The starting design was a nanobody against YurK, a putative bacterial HTH-type transcriptional regulator, and it sat across helices and neighbouring loops of the target. All structures and effects on binding described here were computed predictions, not measurements.

Target sequence (possibly a single domain): MLAPSMSKPHYLQLARQLTEGITQGRYPLGTLLPTELQLCELYGTSRHTVRAALNELQLLGLVSRRKNVGTRVTATQVRHGFQPTLA

Starting design: QVQLVESGGGLVQAGDSLRLSCAASGRTDSILIMGWFRQAPGKERERVASIFSFSGSTDYADSVKGRFTISRDNAKRTLYLQMNTLKPEDTAVYYCAALAIGSGTYWGQGTQVTVSS

A model of the two together, with the target as the first chain:
């Protein structure tokens, strides 16, 4: 088991950006977020970091992730009683 | 549905500064990330800098850190690249790019920057 990084702003920062966009209505319910490759290219980070950020959104209940479909916005509010760490 | 138009390129001398602008129009409320890319003749396009449209968080390629600054004026829907201490190796066509939710990536036409020694 790898110890968590004491400095882990990359994926949490990206997750925070996407979460804020969803909850403030900038990224509509039912739309697909950009692909992992598009996010890697424009944000300038590793595929592992992007995947971790999208997993965080899924844990928040904001998106669903399906192979060959992508990452779709499924809610605009964080689920009650579920509070991930956001940077 | 997003149009990007770059301006501000030109011929300058090494050590000079130059400021590029990118005017965005259309459905800009869906833009997640904007950035500047550059392509020198015979080379692949490379990312120079990027900025999240909502928070303003930025990231830079190592080759330009400390010299270039990306910024945005949301009221004017304009992205900027301030380029200080220019070098001949910064010579390239500079492209504005925007990644929009639901639509993908949009590119401007490019603006030439030439830095003579």
């Amino acid at each position: 088991m790898l110890a968590p990084s004491m400095s882990k702003p990359h994926y949490l920062q990206l997750a925070r950006q996407l979460t804020e966009g969803i909850t403030q209505g900038r990224y509509p319910l039912g739309t697909l977020l950009p692909t992992e490759l598009q996010l890697c290219e424009l944000y300038g980070t590793s595929r592992h970091t992007v995947r971790a950020a999208l997993n965080e959104l899924q844990l928040l209940g904001l998106v669903s992730r399906r192979k060959n479909v992508g990452t779709r916005v499924t809610a605009t509010q964080v689920r009650h009683g579920f509070q991930p760490t956001l940077a | 549905q997003v149009q990007l138009v770059e301006s501000g390129g030109g011929l300058v001398q090494a050590g000079d500064s130059l400021r590029l602008s990118c005017a965005a129009s259309g459905r800009t409320d869906s833009i997640l990330i904007m950035g500047w890319f550059r392509q020198a003749p015979g080379k692949e396009r490379e990312r120079v800098a990027s900025i999240f449209s909502f928070s303003g968080s930025t990231d830079y390629a190592d080759s330009v850190k400390g010299r270039f600054t990306i910024s945005r004026d949301n009221a004017k829907r304009t992205l900027y690249l301030q380029m200080n201490t220019l070098k001949p190796e910064d010579t390239a066509v500079y492209y504005c790019a925007a990644l929009a939710i639901g639509s993908g990536t949009y590119w401007g036409q490019g603006t030439q920057v030439t830095v003579s020694s």

Numbering runs sequentially along each chain rather than by an antibody scheme. In CDR1, the binder's Leu32 lay against target Leu18, Tyr27 and Pro34, and its Ile33 against target Leu42 and Tyr43. CDR2 covered target Gln13, Leu14, Gln17 and Arg26 and also reached Leu42 and Tyr43. In CDR3, Leu99 rested on target Pro34, Gln38, Leu39 and Leu42, with Ile101 on the loop running from target Tyr27 to Pro34. Framework residues Phe37 and Arg47 met the target around Glu41 to Gly44. Each round mutated the working design, meaning the best binder so far, and was compared with it.

Round 1 tried Phe54Val + Ile101Tyr. Phe54 had rested on target Arg26, and Ile101 on target Tyr27, Leu33 and Pro34. When the pair was introduced, the predicted complex was weaker, and the starting design stayed. Val54 touched target Gly21 and Arg26, Tyr101 shifted to target Pro28 and Thr31, and binder Ser57 gained a hydrogen bond to target Gln17. Either mutation could have been responsible.

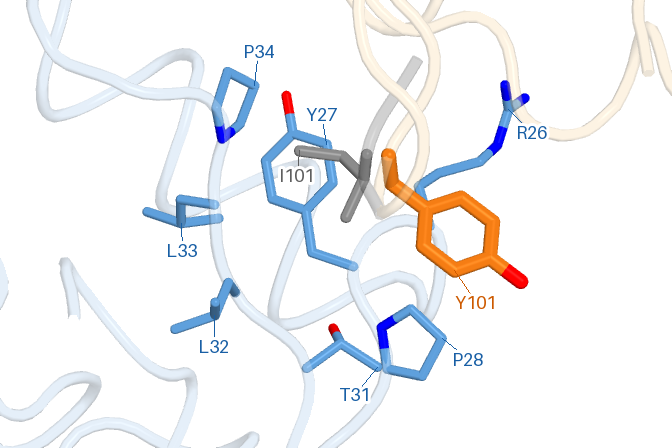
Ile101Tyr near target Tyr27, Pro28, Thr31 and Pro34, with the old side chain gray, the new one orange and target residues blue. The close-ups each come from a single predicted structure, whose polar contacts are dashed; the description keeps to bonds found in a majority of the models.

Round 2 combined Ile33Val + Ile101Tyr, replacing the isoleucine on target Leu42 and Tyr43 and the one on target Tyr27, Leu33 and Pro34. In this event, predicted affinity fell sharply. The binder could not be placed with confidence, so there were no new contacts to interpret.

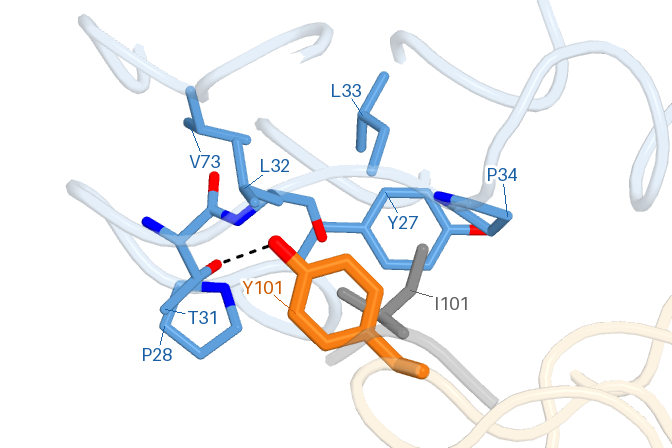
Ile101Tyr with target Tyr27, Pro28, Thr31 and Pro34.

Round 3 took Ile33Val alone, shortening the side chain that lay on target Leu42 and Tyr43. It was flagged for a large predicted loss of affinity, again without a reliable pose. Valine is only one carbon smaller, which suggested that this hydrophobic patch needed the full reach of isoleucine. This mutation alone could have accounted for round 2.

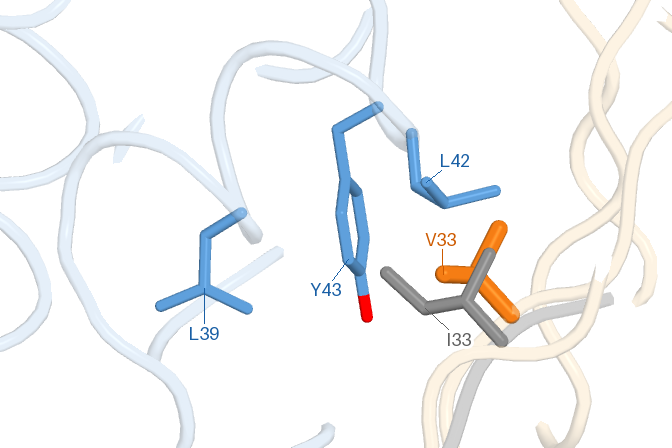
Ile33Val beside target Leu39, Leu42 and Tyr43.

Round 4 tested Phe52Val, in CDR2, where the ring had lain against target Leu14, Gln17 and Tyr43. Against the working design, the computed outcome was strongly negative for binding. No dependable pose emerged, probably because a small branched side chain could not span the surface the ring had covered.

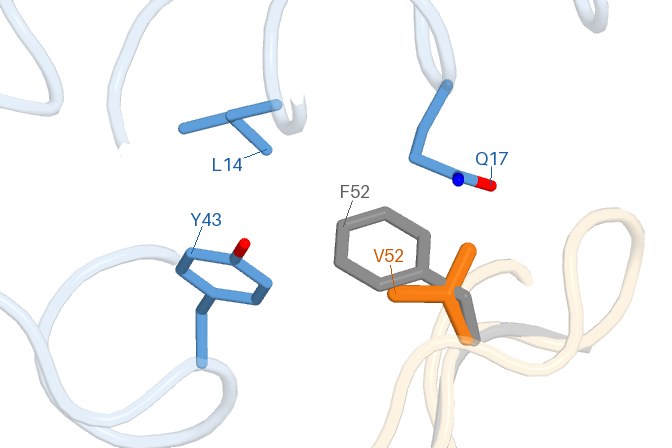
Phe52Val laid onto the earlier design's pose, with target Leu14, Gln17 and Tyr43.

Round 5 made Ile101Tyr + Thr105Ser in CDR3. Ile101 had contacted target Tyr27, Leu33 and Pro34, while Thr105 only grazed target Gln38 and Leu42. If the binder took on both, its engagement was expected to be badly impaired. Its placement was uncertain, and the two effects could not be separated.

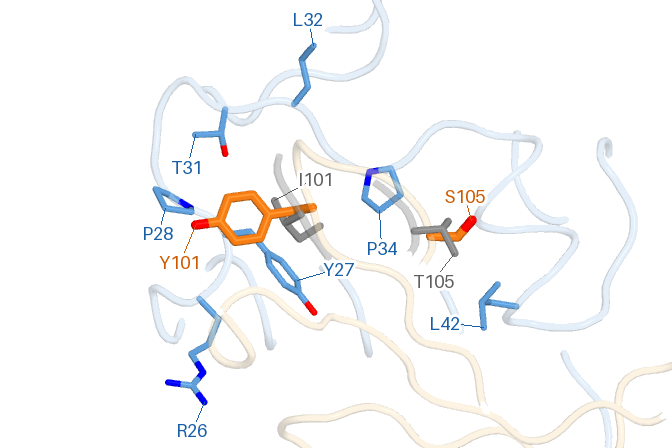
Ile101Tyr + Thr105Ser with target Tyr27, Pro28, Pro34 and Leu42.

Round 6 brought in Phe52Arg + Ser57Asp, replacing the ring on target Leu14, Gln17 and Tyr43 and a serine hydrogen-bonded to target Gln13. With these introduced, the modelled complex was much weaker and had no trustworthy pose. A charge may have been costly on the largely nonpolar patch under position 52, though the aspartate could also have contributed.

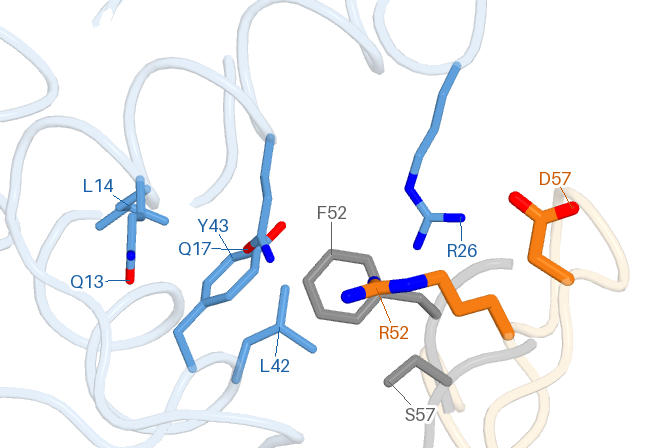
Phe52Arg + Ser57Asp near target Gln13, Leu14, Gln17 and Tyr43.

Round 7 tried Leu32Val + Ser53Tyr. The binder's Leu32 had touched target Leu18, Tyr27 and Pro34, and Ser53 had no stable partner. In this case predicted affinity increased, and the variant became the working design. Val32 kept target Tyr27 and Pro34 but left Leu18, and Tyr53 made no lasting contact. Binder Ser57 settled against target Gln17, while binder Ile101 lost target Pro34. These contacts did not explain the gain, and neither mutation was tested alone.

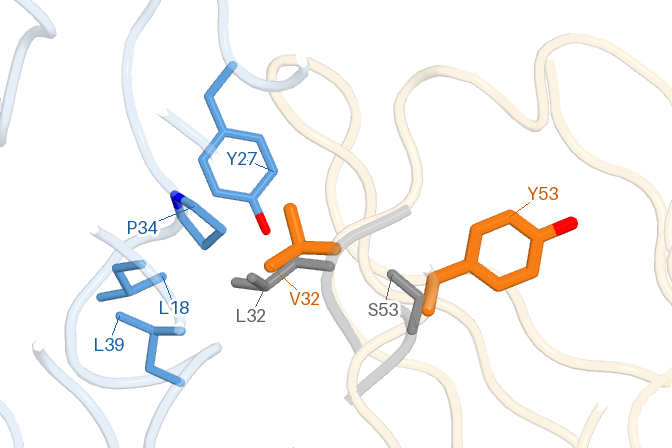
Leu32Val + Ser53Tyr with target Leu18, Tyr27, Pro34 and Leu39.

Round 8 paired Phe54Pro + Ile101Ala, at side chains resting on target Arg26 and Tyr27 respectively. The pair was flagged for a steep drop in predicted affinity and gave no credible pose. Both mutations removed nonpolar surface, and proline may also have strained CDR2.

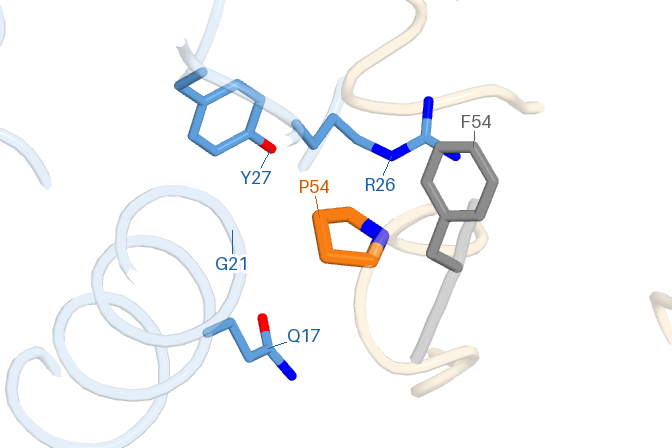
Phe54Pro near target Gln17, Gly21, Arg26 and Tyr27.

Round 9 tested Ile101Tyr alone, where the isoleucine now lay only on target Tyr27. Compared with the working design, the computed outcome was positive for binding, and the mutation was carried forward. Tyr101 held target Tyr27 and extended to Pro28 and Thr31, while binder Gly102 formed a backbone-to-backbone hydrogen bond with target Leu32. The broad ring probably covered this loop better. Its earlier setbacks may have come from the accompanying mutations or from the different background before round 7.

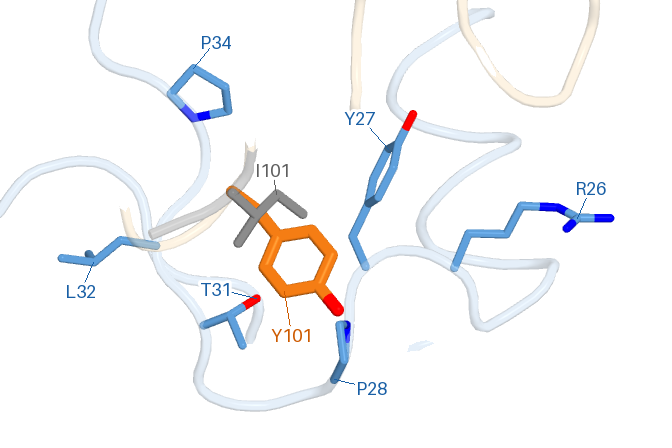
Ile101Tyr with target Tyr27, Pro28, Thr31 and Leu32.

Round 10 made Val32Trp + Phe52Tyr. Val32 had sat on target Tyr27 and Pro34, and Phe52 on target Leu14, Gln17 and Tyr43. If the binder took these on, engagement was predicted to suffer severely. No convincing pose was found. Tryptophan may have crowded a small space, or the added hydroxyl may have lacked room or a partner.

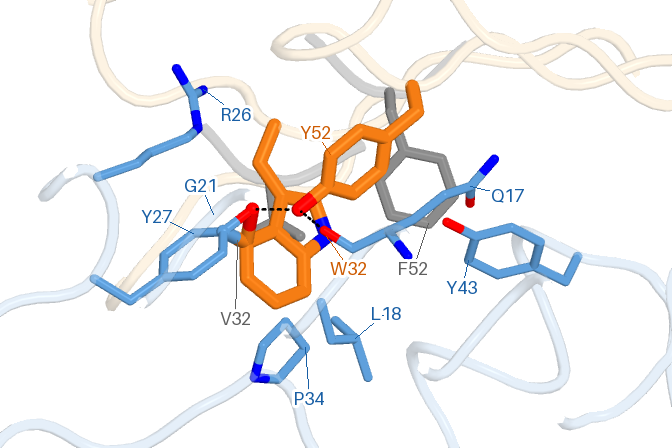
Val32Trp + Phe52Tyr among target Gln17, Leu18, Tyr27, Pro34 and Tyr43.

Round 11 isolated Phe54Val, replacing the ring on target Arg26. When it was introduced, the predicted complex was far weaker. Val54 still reached target Arg26, binder Ile33 picked up target Tyr43, and binder Ser57 traded its packing on target Gln17 for a hydrogen bond to Gln13. An aromatic face can stack on arginine's flat, charged group, and valine presumably could not replace that interaction.

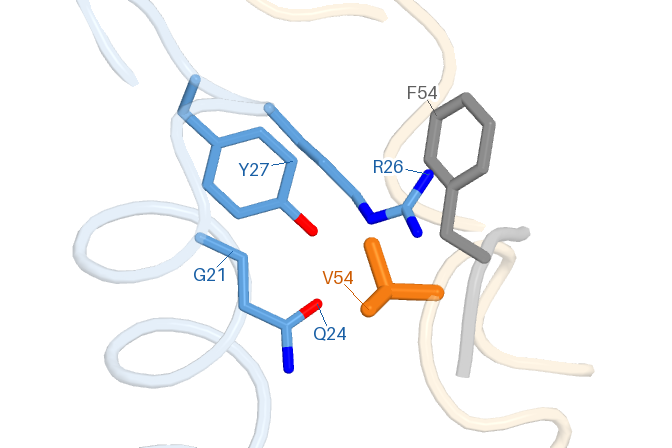
Phe54Val beside target Gly21, Gln24, Arg26 and Tyr27.

Round 12 combined Ser55Gly + Asp59Val in CDR2. Ser55 had hydrogen-bonded to target Gln17, and Asp59 had only brushed target Tyr43. In this event, expected affinity rose, and both mutations joined the working design. Gly55 hardly touched target Gln17, but Val59 packed against target Tyr43, as did binder Ile33 and Ser50. The hydrogen bond from Ser50 moved from the backbone of target Leu42 to that of Tyr43. Target Glu41 lost its contact with binder Phe37 and its salt bridge with binder Arg45. Better nonpolar cover of Tyr43 may have outweighed these losses, although glycine's flexibility could also have helped.

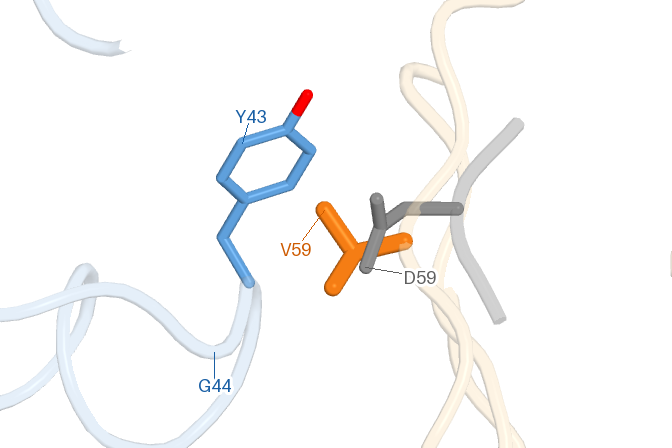
Asp59Val next to target Tyr43 and Gly44.

Round 13 applied Phe54Val to this new background, where the ring still lay on target Arg26. The flag was for a large predicted affinity loss. Val54 touched target Glu20, Gly21 and Arg26, and the backbones of binder Thr28 and Ile31 hydrogen-bonded to that arginine. However, binder Ile33 and Ser50 came off target Tyr43, with Ser50 returning to the backbone of target Leu42. The new contacts apparently did not make up for the ring.

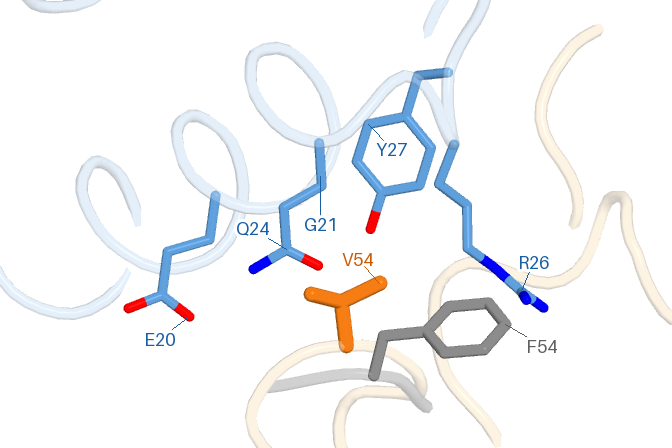
Phe54Val with target Glu20, Gly21, Arg26 and Tyr27.

Round 14 tried Phe52Gln + Gly104Ala. Phe52 had been nestled among target Leu14, Gln17, Leu18 and Tyr43, while Gly104 skimmed target Gln38. Relative to the working design, the computed result was strongly negative for binding. The binder adopted a different pose, with Gln52 touching target Val78 and hydrogen-bonding to its backbone, and Ala104 lacking a steady partner. Losing the phenylalanine anchor was the likelier cause, given round 4.

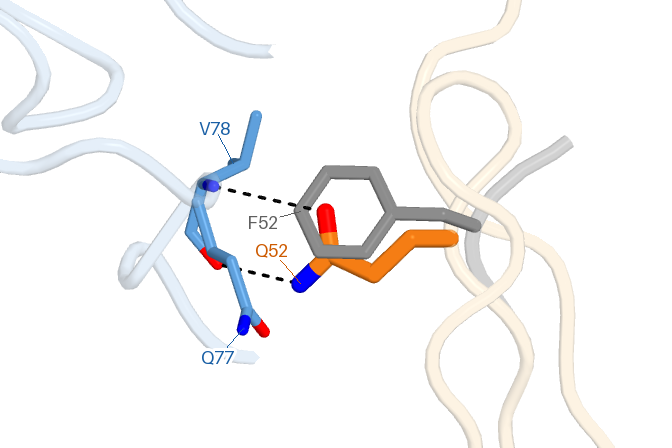
Phe52Gln near target Gln77 and Val78, with the earlier binder laid onto the variant's pose.

Round 15 tested Tyr101Ile, exchanging the ring on target Tyr27, Pro28 and Thr31 for the original residue. If the binder took this on, its engagement was predicted to be impaired, so tyrosine stayed. Ile101 touched target Tyr27 and Leu33, and the backbones of binder Gly56 and Ser57 lost their hydrogen bonds to target Gln17. This supported the idea that reaching target Pro28 and Thr31 mattered.

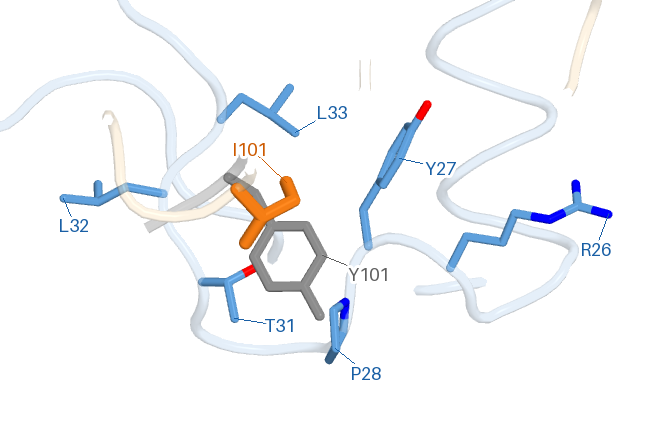
Tyr101Ile with target Tyr27, Pro28, Thr31 and Leu33.

Round 16 made Ser50Ile + Thr58Tyr. Ser50 had lain against target Tyr43 and hydrogen-bonded to its backbone, whereas Thr58 made only glancing contact with that residue. When both were introduced, the modelled complex was much weaker. Ile50 packed on target Leu42 and Tyr43 but had no hydroxyl to offer, and Tyr58 found no steady partner. Binder Arg47 left target Tyr43, and binder Gly56 and Ser57 lost their backbone bonds to target Gln17. The bulkier residues may have displaced CDR2.

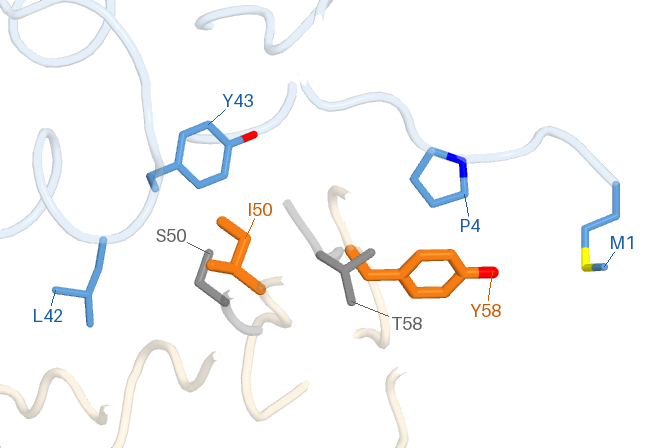
Ser50Ile + Thr58Tyr with target Met1, Pro4, Leu42 and Tyr43.

Round 17 paired Ser50Ala + Leu99Phe. Ser50 had held the backbone of target Tyr43, and Leu99 had fitted among target Pro34, Gln38, Leu39 and Leu42. In this case predicted affinity dropped steeply, and the pose was unreliable. The missing hydroxyl, an oversized ring at position 99, or both could have been the cause.

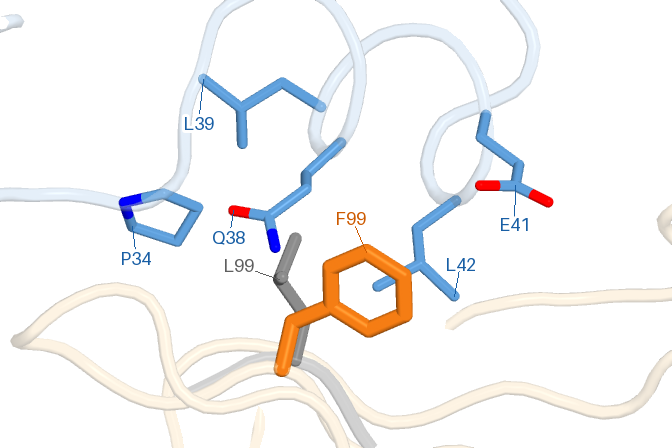
Leu99Phe among target Pro34, Gln38, Leu39 and Leu42.

Round 18 tried Tyr101His at the ring covering target Tyr27, Pro28 and Thr31. It was flagged for a predicted loss of affinity and was not kept. His101 touched target Tyr27 and Leu33 and hydrogen-bonded to target Thr31 and the backbone of target Leu32. Binder Gly102 lost its own bond to that backbone, binder Ser57 its backbone bond to target Gln17, and binder Leu99 its contact with target Leu39. Like isoleucine, histidine missed target Pro28, and its polar contacts seemed not to compensate.

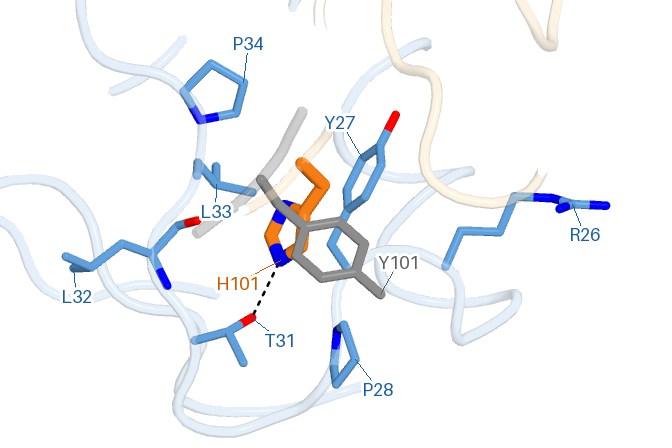
Tyr101His with target Tyr27, Pro28, Thr31, Leu32 and Leu33.

Round 19 combined Thr58Tyr + Gly102Phe. Thr58 had grazed target Tyr43, and Gly102 had bonded backbone to backbone with target Leu32. Against the working design, the computed outcome was strongly negative for binding. Tyr58 and Phe102 only brushed those same residues, the backbone bond disappeared, and binder Leu99 left target Leu39. Glycine may have let CDR3 approach closely, though Thr58Tyr, also present in round 16, could have shared the blame.

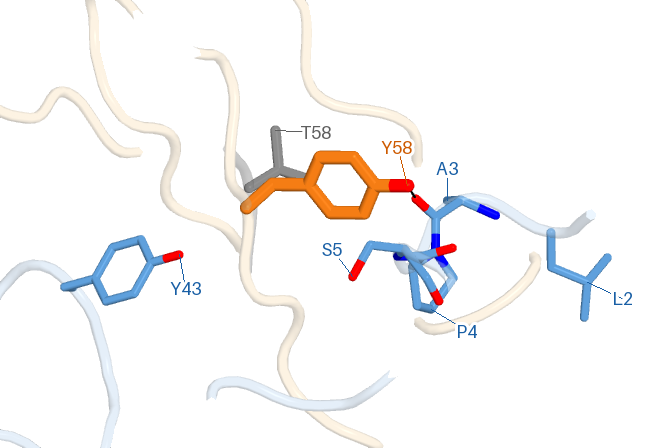
Thr58Tyr near target Leu2, Ala3, Pro4, Ser5 and Tyr43.

The best design overall was the one from round 12, carrying Leu32Val + Ser53Tyr + Ser55Gly + Asp59Val + Ile101Tyr. It was predicted to bind far better than the start, with a confidently modelled interface.

Final design: QVQLVESGGGLVQAGDSLRLSCAASGRTDSIVIMGWFRQAPGKERERVASIFYFGGSTVYADSVKGRFTISRDNAKRTLYLQMNTLKPEDTAVYYCAALAYGSGTYWGQGTQVTVSS

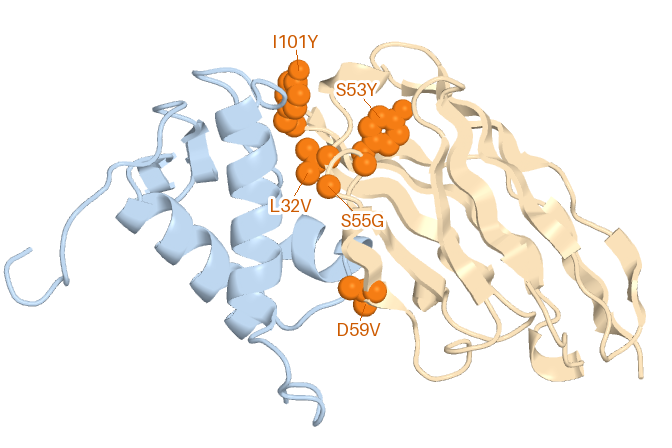
The whole final complex, with the target pale blue, the binder pale orange and the side chains that differ from the start shown as orange spheres.

For this target, the predictions favored well-fitted nonpolar cover of its helices. Binder Ile33 lay on target Leu42 and Tyr43, and binder Phe52 on target Leu14, Gln17, Leu18 and Tyr43, and neither tolerated valine. Binder Leu99 filled the space by target Pro34 and Leu39. On the target's loop they favored aromatic rings, with phenylalanine at binder position 54 against target Arg26 and tyrosine at 101 across target Tyr27, Pro28 and Thr31. Valines at binder positions 32 and 59 were compatible, although each arrived with a second mutation.

Small binder residues supplied the hydrogen bonds of the favored design: Ser50 to the backbone of target Tyr43, Gly56 and Ser57 to target Gln17, Ser57 to target Gln13, and Gly102 to the backbone of target Leu32. The predictions argued most clearly against shrinking binder positions 33, 52, 54 or 101. Evidence from paired mutations also discouraged polar groups at 52 and extra bulk at 32, 50, 58, 99 or 102.